A methionine in a loop of the target, with a proline on one side and a valine and another proline on the other, lay where two helices of a small binder met the protein's surface. The target was a Bet v I/Major latex protein domain-containing protein from the liverwort order Marchantiales, and the sequence used may represent just one domain of it. The binder was an 89-residue minibinder. All structures and binding outcomes here were computed, and none was measured in an experiment.

Target sequence: MPTCELEIELGVSASAMWAALKDQNTLFPKLMPGAIASIDIVEGDGGPGSVRLVKFGPMVPDGGHVKQLIVSLDDEGYSAVSEELEGGHLTQFGLTKWMQTLKLIPSGENASKLHICAEYEGGSEESVAKSGEISLQGLNTVFKAVEGYVKSSV

Starting binder sequence: GMSREERRREEREEEEIWELYAQMLEFYVDVAAAVAAGRMTGEEADRMIERKEAEMLEKYKDSPRGRRFVRRQARVFRRAIRELLEEMQ

Predicted starting complex, target first:
Amino acid sequence: MPTCELEIELGVSASAMWAALKDQNTLFPKLMPGAIASIDIVEGDGGPGSVRLVKFGPMVPDGGHVKQLIVSLDDEGYSAVSEELEGGHLTQFGLTKWMQTLKLIPSGENASKLHICAEYEGGSEESVAKSGEISLQGLNTVFKAVEGYVKSSV
Amino acid sequence: GMSREERRREEREEEEIWELYAQMLEFYVDVAAAVAAGRMTGEEADRMIERKEAEMLEKYKDSPRGRRFVRRQARVFRRAIRELLEEMQ
């Protein structure tokens, strides 16, 4: 099973960062409207089993949207698993699966590490899957922007 | 069928576009944060965007798709900064 990873050192606590990430529906479109136009829960209450619709902003290559199934949320472990149901990496890179695990790992009172691992299938060539890996690295900028917001909020 | 060579070329071009997107997004977030914090004026932001666009157009001078994407990104960014400045008034 091919995978790709992103790891980011953060100068904020895991709990503070987690709280901001849970508020993504409001926060991300505000911080980065060029990349994320809107995020809505279109099925369920926002917990496991819910479906999230992310409409991409005008800066994203190919544009469009992604619908994600929220597979699990672990508030104590600061982790979440989501799977793309349509759009996103499936459409942009011709994949049949994209499942992503995000985890925040405390590394100090005002320090944490954010780790994202994606498992994917399909993509008839390694280089198409490589484009998917590169797009994941674009999320580094998103998470650094959230870090900046968290720092300025306290 | 597409040949192996053609497929590799298209794959490299797609990777290039996503790398370009990542670079432009990073620039956008930095400028927008500075404007929102009052550390940068609208005129300073315009100059920063002009310089970045020129830099990226030169970097991708041999890539027609890359140059078109840079120009599109710059237009979107200028609009977003203008809207941000209007909301701050």

That methionine was the target's Met59, in the loop stretch from Pro58 to Pro61. In the starting model, the binder's helices 1 and 3 both touched this stretch, and helix 1 also ran along the target's helical residues Lys130, Ile134, Thr141 and Ala145. Each candidate below was made from the best design so far and compared with it.

The first candidate carried W18H, in helix 1. The binder's Trp18 had rested against the target's Val60, Pro61, Gln92 and Ile134. With histidine there, the design was expected to be a far weaker binder, and the starting sequence was kept. The candidate could not be placed on the target with confidence. Histidine is smaller and more polar than tryptophan, and it probably could not bridge the nonpolar surfaces of the target's loop and neighboring helices.

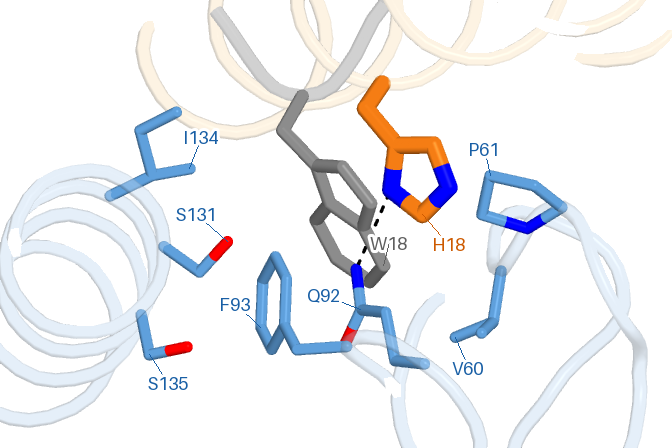
W18H is shown with the old side chain in gray, the new one in orange, and target residues including Val60, Pro61, Gln92, Phe93 and Ile134 in blue. Each close-up shows one of several predicted models, with close polar atoms joined by dashes; the text counts only contacts that most of the models share.

R7D/E11R reversed two charges near the beginning of helix 1, where neither Arg7 nor Glu11 had kept a steady hold on the target. The result was expected to bind about as well as before and was not carried forward. Neither new side chain found a lasting partner, which suggested that these charges mattered little at this stage, although the substitutions were not tested separately.

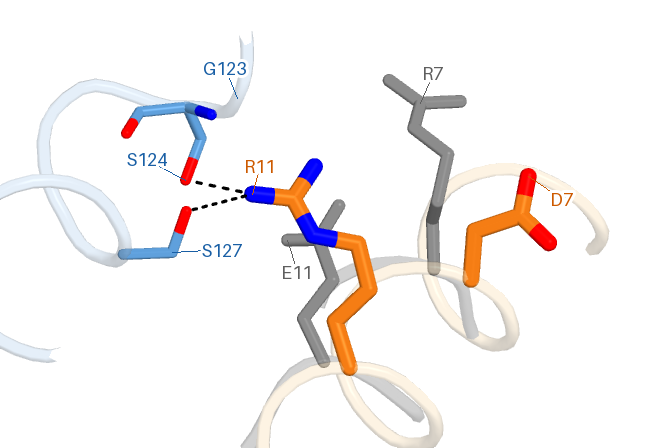
R7D/E11R is shown near the target's Gly123, Ser124 and Ser127, with the old binder laid onto the new pose.

In helix 3, V76I added a carbon to a valine that had touched the target's Pro58 and Met59. This candidate was expected to be a stronger binder, and it became the best design so far. Ile76 kept the same partners, while the binder's Leu25 and Phe77 also came into contact with Met59. Isoleucine is branched and nonpolar like valine but reaches further, so it may have made a snugger fit around the loop.

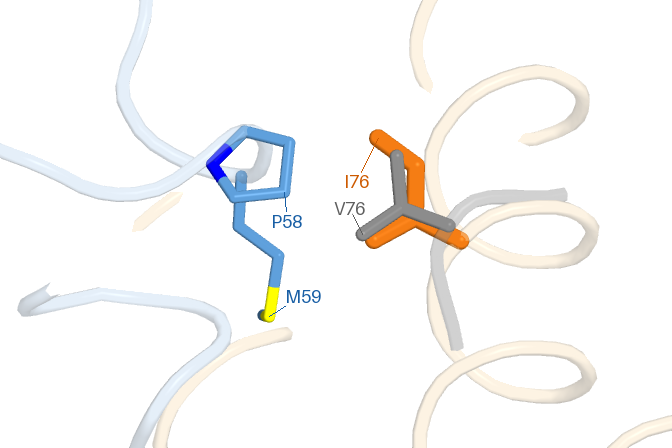
V76I is shown beside the target's Pro58 and Met59.

Next came E26H, at a helix 1 glutamate that had only grazed the target's Thr141. A weaker binder was expected, so Glu26 stayed. His26 formed a hydrogen bond to Thr141, but the binder's Leu25 lost its contact with the target's Met59. A hydrogen bond at the edge of an interface often just replaces one to water, and this one apparently did not make up for what was lost with the glutamate.

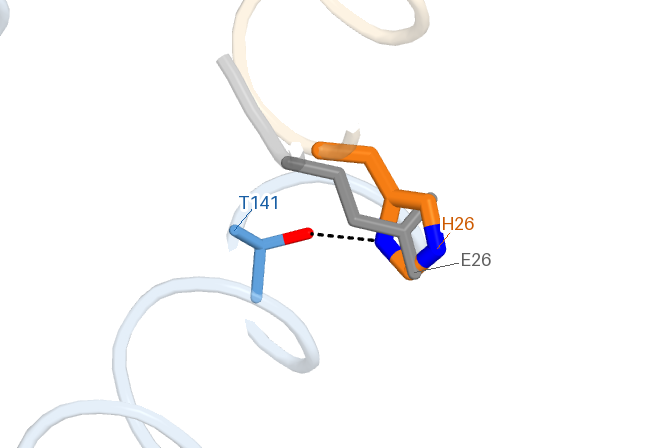
E26H is shown next to the target's Thr141.

W18Y put another aromatic residue in place of the binder's Trp18, which by then lay against the target's Val60, Pro61, Gln92, Phe93 and Ile134. The tyrosine version was expected to be a much weaker binder and was set aside. No reliable bound arrangement emerged. Together with the histidine result, this implied that an aromatic ring alone was not enough, and that the site favored the breadth and shape of tryptophan's fused rings.

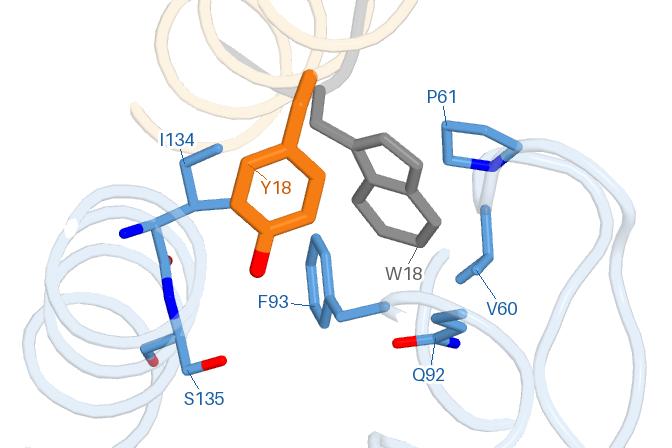
W18Y is shown with the variant laid onto the earlier design's pose, among the target's Val60, Pro61, Gln92, Phe93, Ile134 and Ser135.

Further along helix 1, L25H replaced a leucine that had sat against the target's Met59 and Thr141. This design was expected to be a far weaker binder, and leucine was retained. Its position on the target was too uncertain for new contacts to be read. A plausible reason was that histidine brought a rigid ring, with nitrogens that need hydrogen-bond partners, into a space suited to a hydrocarbon side chain.

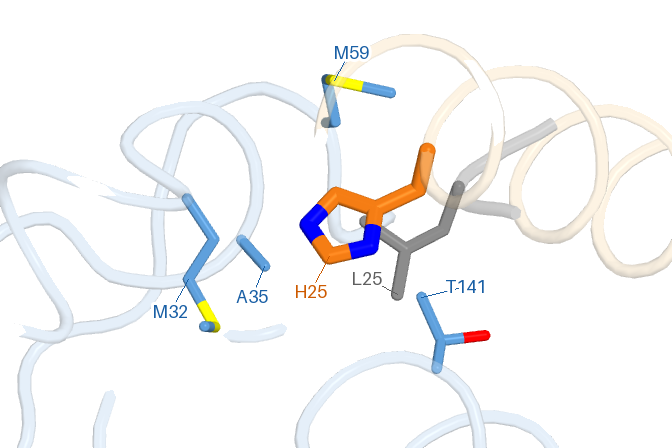
L25H is shown with the target's Met32, Ala35, Met59 and Thr141.

E26T returned to the binder's Glu26 and its glancing contact with the target's Thr141. Threonine was expected to make a weaker binder and was not adopted. Like histidine, it gained a hydrogen bond to Thr141, so the contacts did not explain the decline. Both replacements removed a negative charge and are less inclined than glutamate to form a helix, and either property could have mattered.

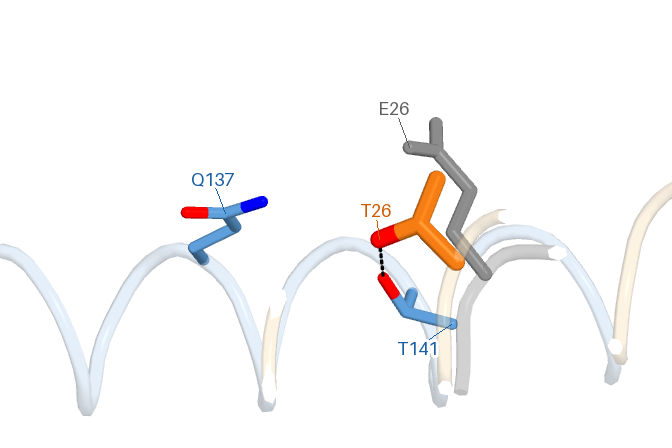
E26T is shown alongside the target's Gln137 and Thr141.

With Y21W, a larger ring system replaced the helix 1 tyrosine that had lain across the target's Met59, Val60 and Pro61. The candidate was expected to be a much weaker binder, leaving the best design so far unchanged. It yielded no trustworthy model of the complex. Tyr21 may already have filled the room available against the loop, so that extra bulk disturbed the fit.

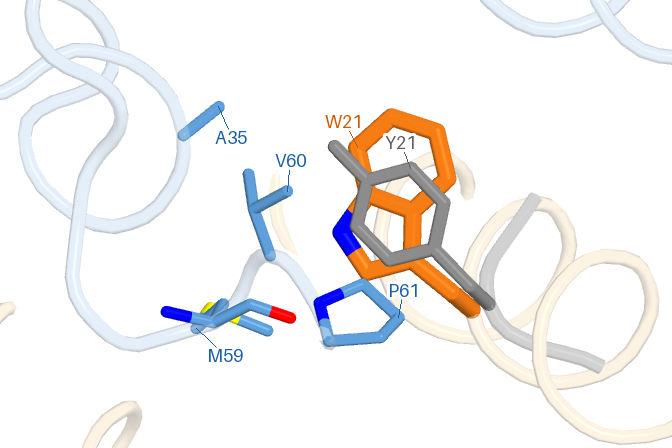
Y21W is shown against the target's Ala35, Met59, Val60 and Pro61.

A80L lengthened a helix 3 alanine that had made no consistent contact with the target. This design was expected to be a far stronger binder, and A80L was carried forward with V76I. Leu80 reached the target's Met59, while the binder's Leu25 lost its own contact with that residue. The leucine probably covered a part of the methionine that alanine was too short to reach, extending the nonpolar patch one helical turn beyond Ile76.

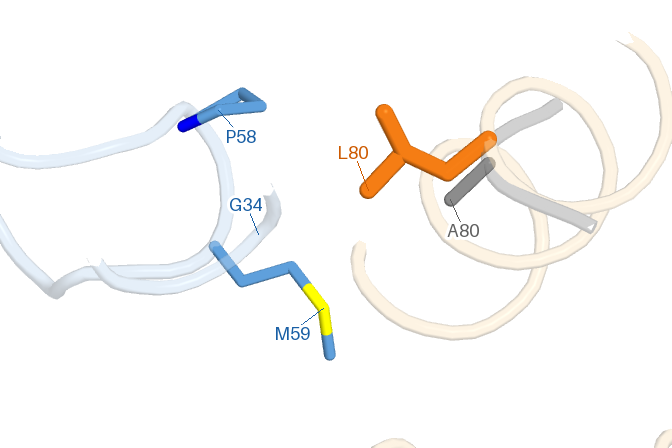
A80L is shown near the target's Gly34, Pro58 and Met59.

Y28L/V29W shrank one helix 1 residue and enlarged its neighbor. Tyr28 had touched the target's Met32, Pro33, Gly34 and Met59, and Val29 had touched its Thr141 and Ala145. Together the substitutions were expected to give a far weaker binder, and both were dropped. The bound structure could not be predicted with confidence. Leucine may have covered too little of the loops, or tryptophan may have crowded the target's helix, but the pair left those possibilities unresolved.

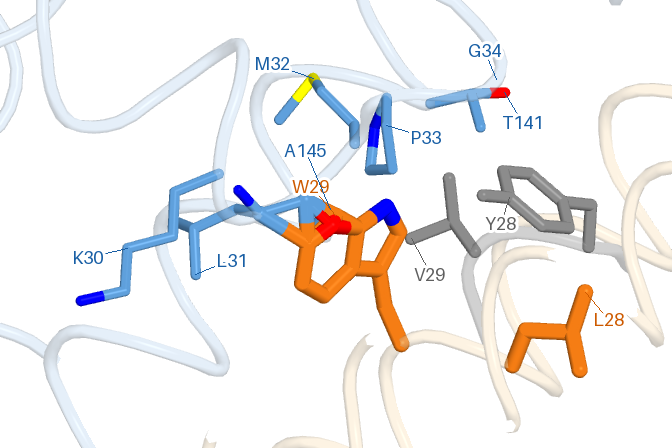
Y28L/V29W is shown with target residues including Met32, Pro33, Gly34, Thr141 and Ala145.

L25T shortened the binder's Leu25, which at this point contacted the target's Ala35 and Thr141. The expectation was a weaker binder, so the substitution was not kept. Thr25 touched the target's Met59 instead. Elsewhere, the binder's Leu80 gained contact with the target's Gly34, and its Glu15 lost contact with the target's Lys130. Since histidine had also fared poorly here, position 25 seemed to prefer a nonpolar side chain of about leucine's size.

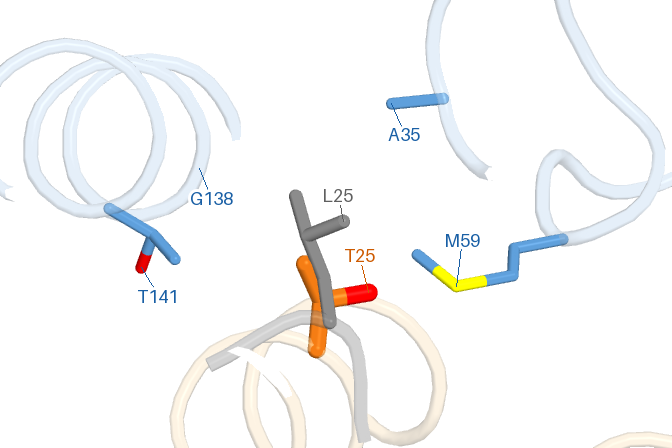
L25T is shown among the target's Ala35, Met59, Gly138 and Thr141.

Y21W/Q73V changed both helices at once. The binder's Tyr21 had covered the target's Met59, Val60 and Pro61, while its Gln73 had leaned on Met59 and hydrogen-bonded to that residue's backbone. This combination was expected to be a much weaker binder and was discarded. Trp21 touched Val60 and Pro61 and made its own hydrogen bond to the Met59 backbone, but no longer packed against the methionine. Val73 kept its packing and lost the hydrogen bond. Y21W alone had been damaging in an earlier design, which made it a likely contributor, though the valine's share remained unknown.

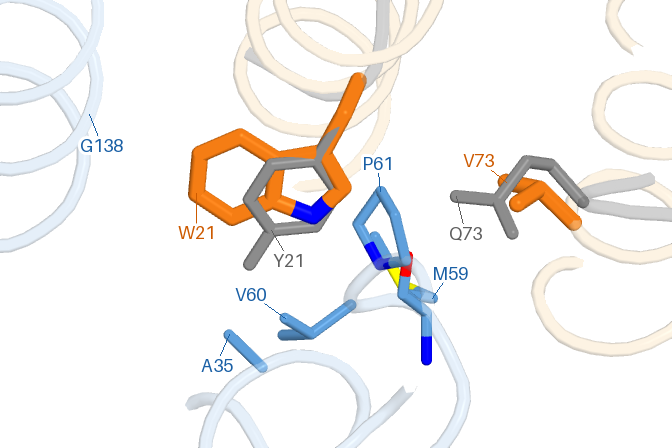
Y21W/Q73V is shown with the target's Ala35, Met59, Val60, Pro61 and Gly138.

Q73H altered only the binder's Gln73, with its packing on the target's Met59 and its hydrogen bond to the backbone there. With histidine, the design was expected to be a weaker binder, and glutamine stayed. His73 preserved both interactions, so the contacts offered no clear explanation. Perhaps the flexible glutamine could present its hydrogen-bond donor at a better angle than a ring could.

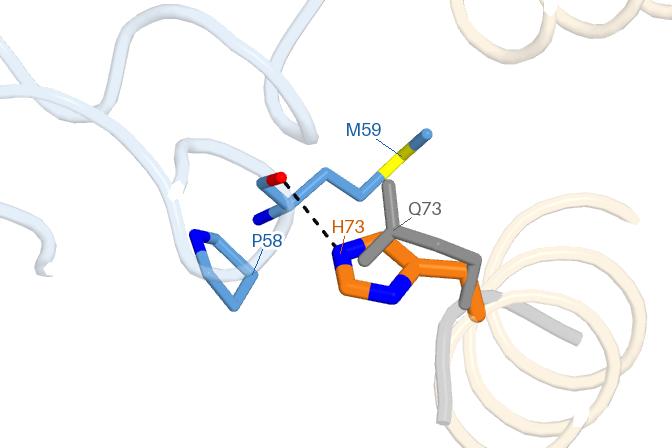
Q73H is shown beside the target's Pro58 and Met59.

Back in helix 1, E15L replaced a glutamate that had rested on the target's Lys130. The candidate was expected to be a stronger binder and took over as the best design so far. Leu15 kept that contact and added the target's Phe93, Glu126 and Ser127. The binder's Arg12 also met Glu126, although its Glu19 came near the like-charged Glu133 of the target. Glutamate might look like the natural partner for a lysine, but the modelled contact had been one of packing. Leucine probably suited the lysine's hydrocarbon stem and the nearby phenylalanine ring better.

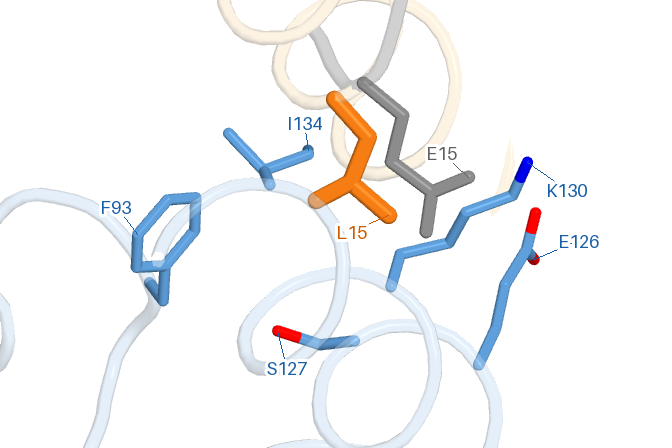
E15L is shown with the target's Phe93, Glu126, Ser127, Lys130 and Ile134.

E14K/F77I paired a charge reversal in helix 1 with a smaller nonpolar residue in helix 3. Glu14 had been close to the target's Asp62, another negative charge, and Phe77 no longer had a steady target contact. A stronger binder was expected from this pair, and both substitutions were carried forward. Lys14 hydrogen-bonded to the backbone of the target's Thr91 and Gln92 and lay against Gln92, while Ile77 touched the target's Met59. The binder's Glu11 also settled against the target's Ser127, and its Glu19 was no longer near the target's Glu133. Relief of charge repulsion, the new hydrogen bonds and closer packing could all have helped, so neither substitution could take the credit alone.

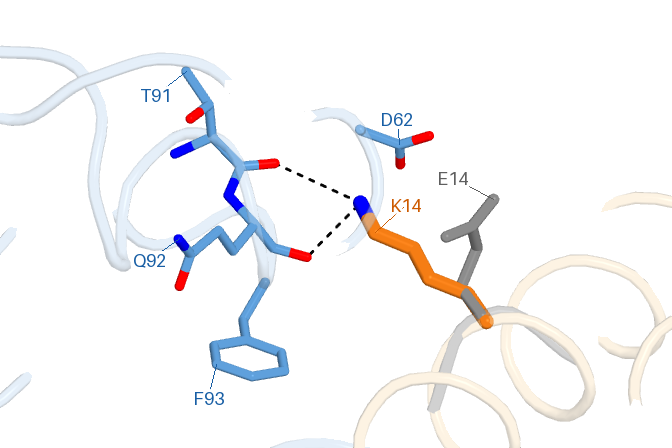
E14K is shown near the target's Asp62, Thr91, Gln92 and Phe93.

E11Q removed the charge from the binder's Glu11, which had hydrogen-bonded to the target's Ser124 and Ser127, rested on Ser127 and sat near the negatively charged Glu126. The design was expected to be neither a stronger nor a weaker binder, and Glu11 remained. Gln11 kept only the hydrogen bond to Ser124. Any benefit from easing the repulsion may have been offset by losing the interactions with Ser127.

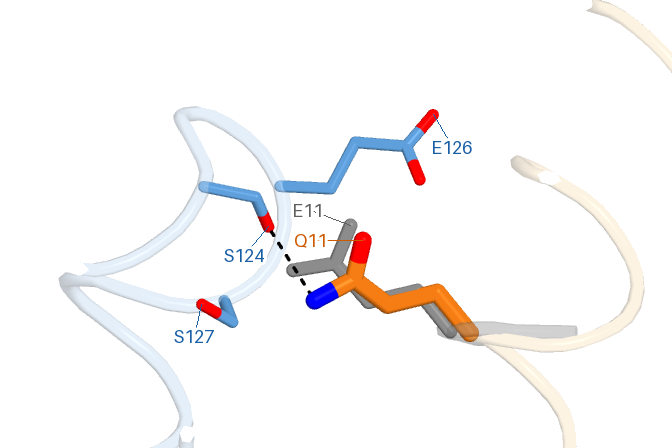
E11Q is shown alongside the target's Ser124, Glu126 and Ser127.

R8V replaced a helix 1 arginine that had formed a salt bridge with the target's Glu126. Predicted binding was about the same, and the best design so far stood. Val8 only brushed Glu126. The salt bridge probably added little, as is common for charge pairs at the rim of an interface, where water competes for both partners.

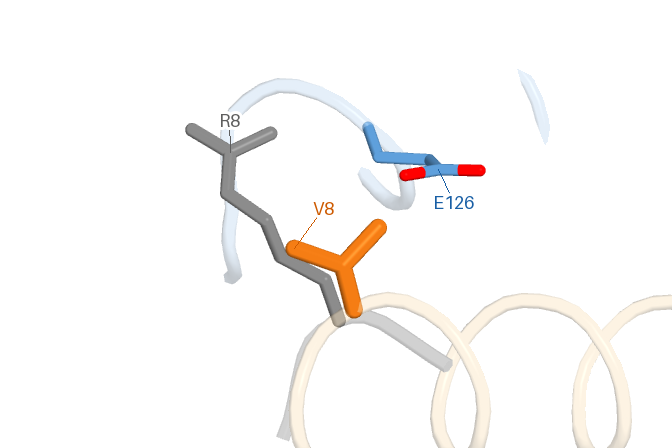
R8V is shown next to the target's Glu126.

The best design overall carried E14K/E15L/V76I/F77I/A80L. It was expected to be a far stronger binder than the starting design, and its interface was predicted with confidence.

Final binder sequence: GMSREERRREEREKLEIWELYAQMLEFYVDVAAAVAAGRMTGEEADRMIERKEAEMLEKYKDSPRGRRFVRRQARIIRRLIRELLEEMQ

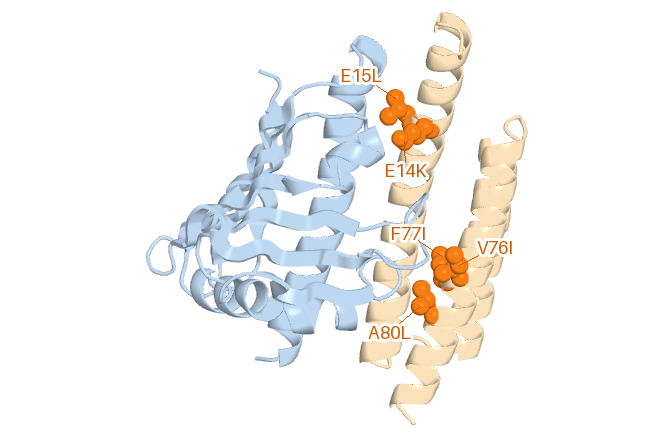
The whole final complex is shown with the target in pale blue, the binder in pale orange, and the side chains that differ from the start as orange spheres.

Taken together, the predictions favored a binder that surrounded the target's Met59 with nonpolar side chains. Helix 3 supplied Ile76, Ile77 and Leu80, with the largest single gain coming from leucine at position 80, and glutamine was preferred to histidine at position 73 for bonding to the loop's backbone. On helix 1, the predictions favored tryptophan at 18 between the target's loop and helices, tyrosine at 21 over the loop, and leucine at 25 beside the target's Thr141, with Tyr28 and Val29 retained as a pair. Nearer the start of that helix, they favored leucine at 15 against the target's Phe93 and Lys130. Lysine at 14, tested only together with Ile77, removed a negative charge from beside the target's Asp62.

The changes to avoid, by the same predictions, were smaller rings at binder position 18, a bulkier ring at 21, polar residues at 25, and trading Glu26 for histidine or threonine to gain a hydrogen bond. The charge changes tried at positions 7, 8 and 11 made little difference. Above all, the models favored keeping the closely fitted aromatic residues and adding medium-sized nonpolar side chains around them.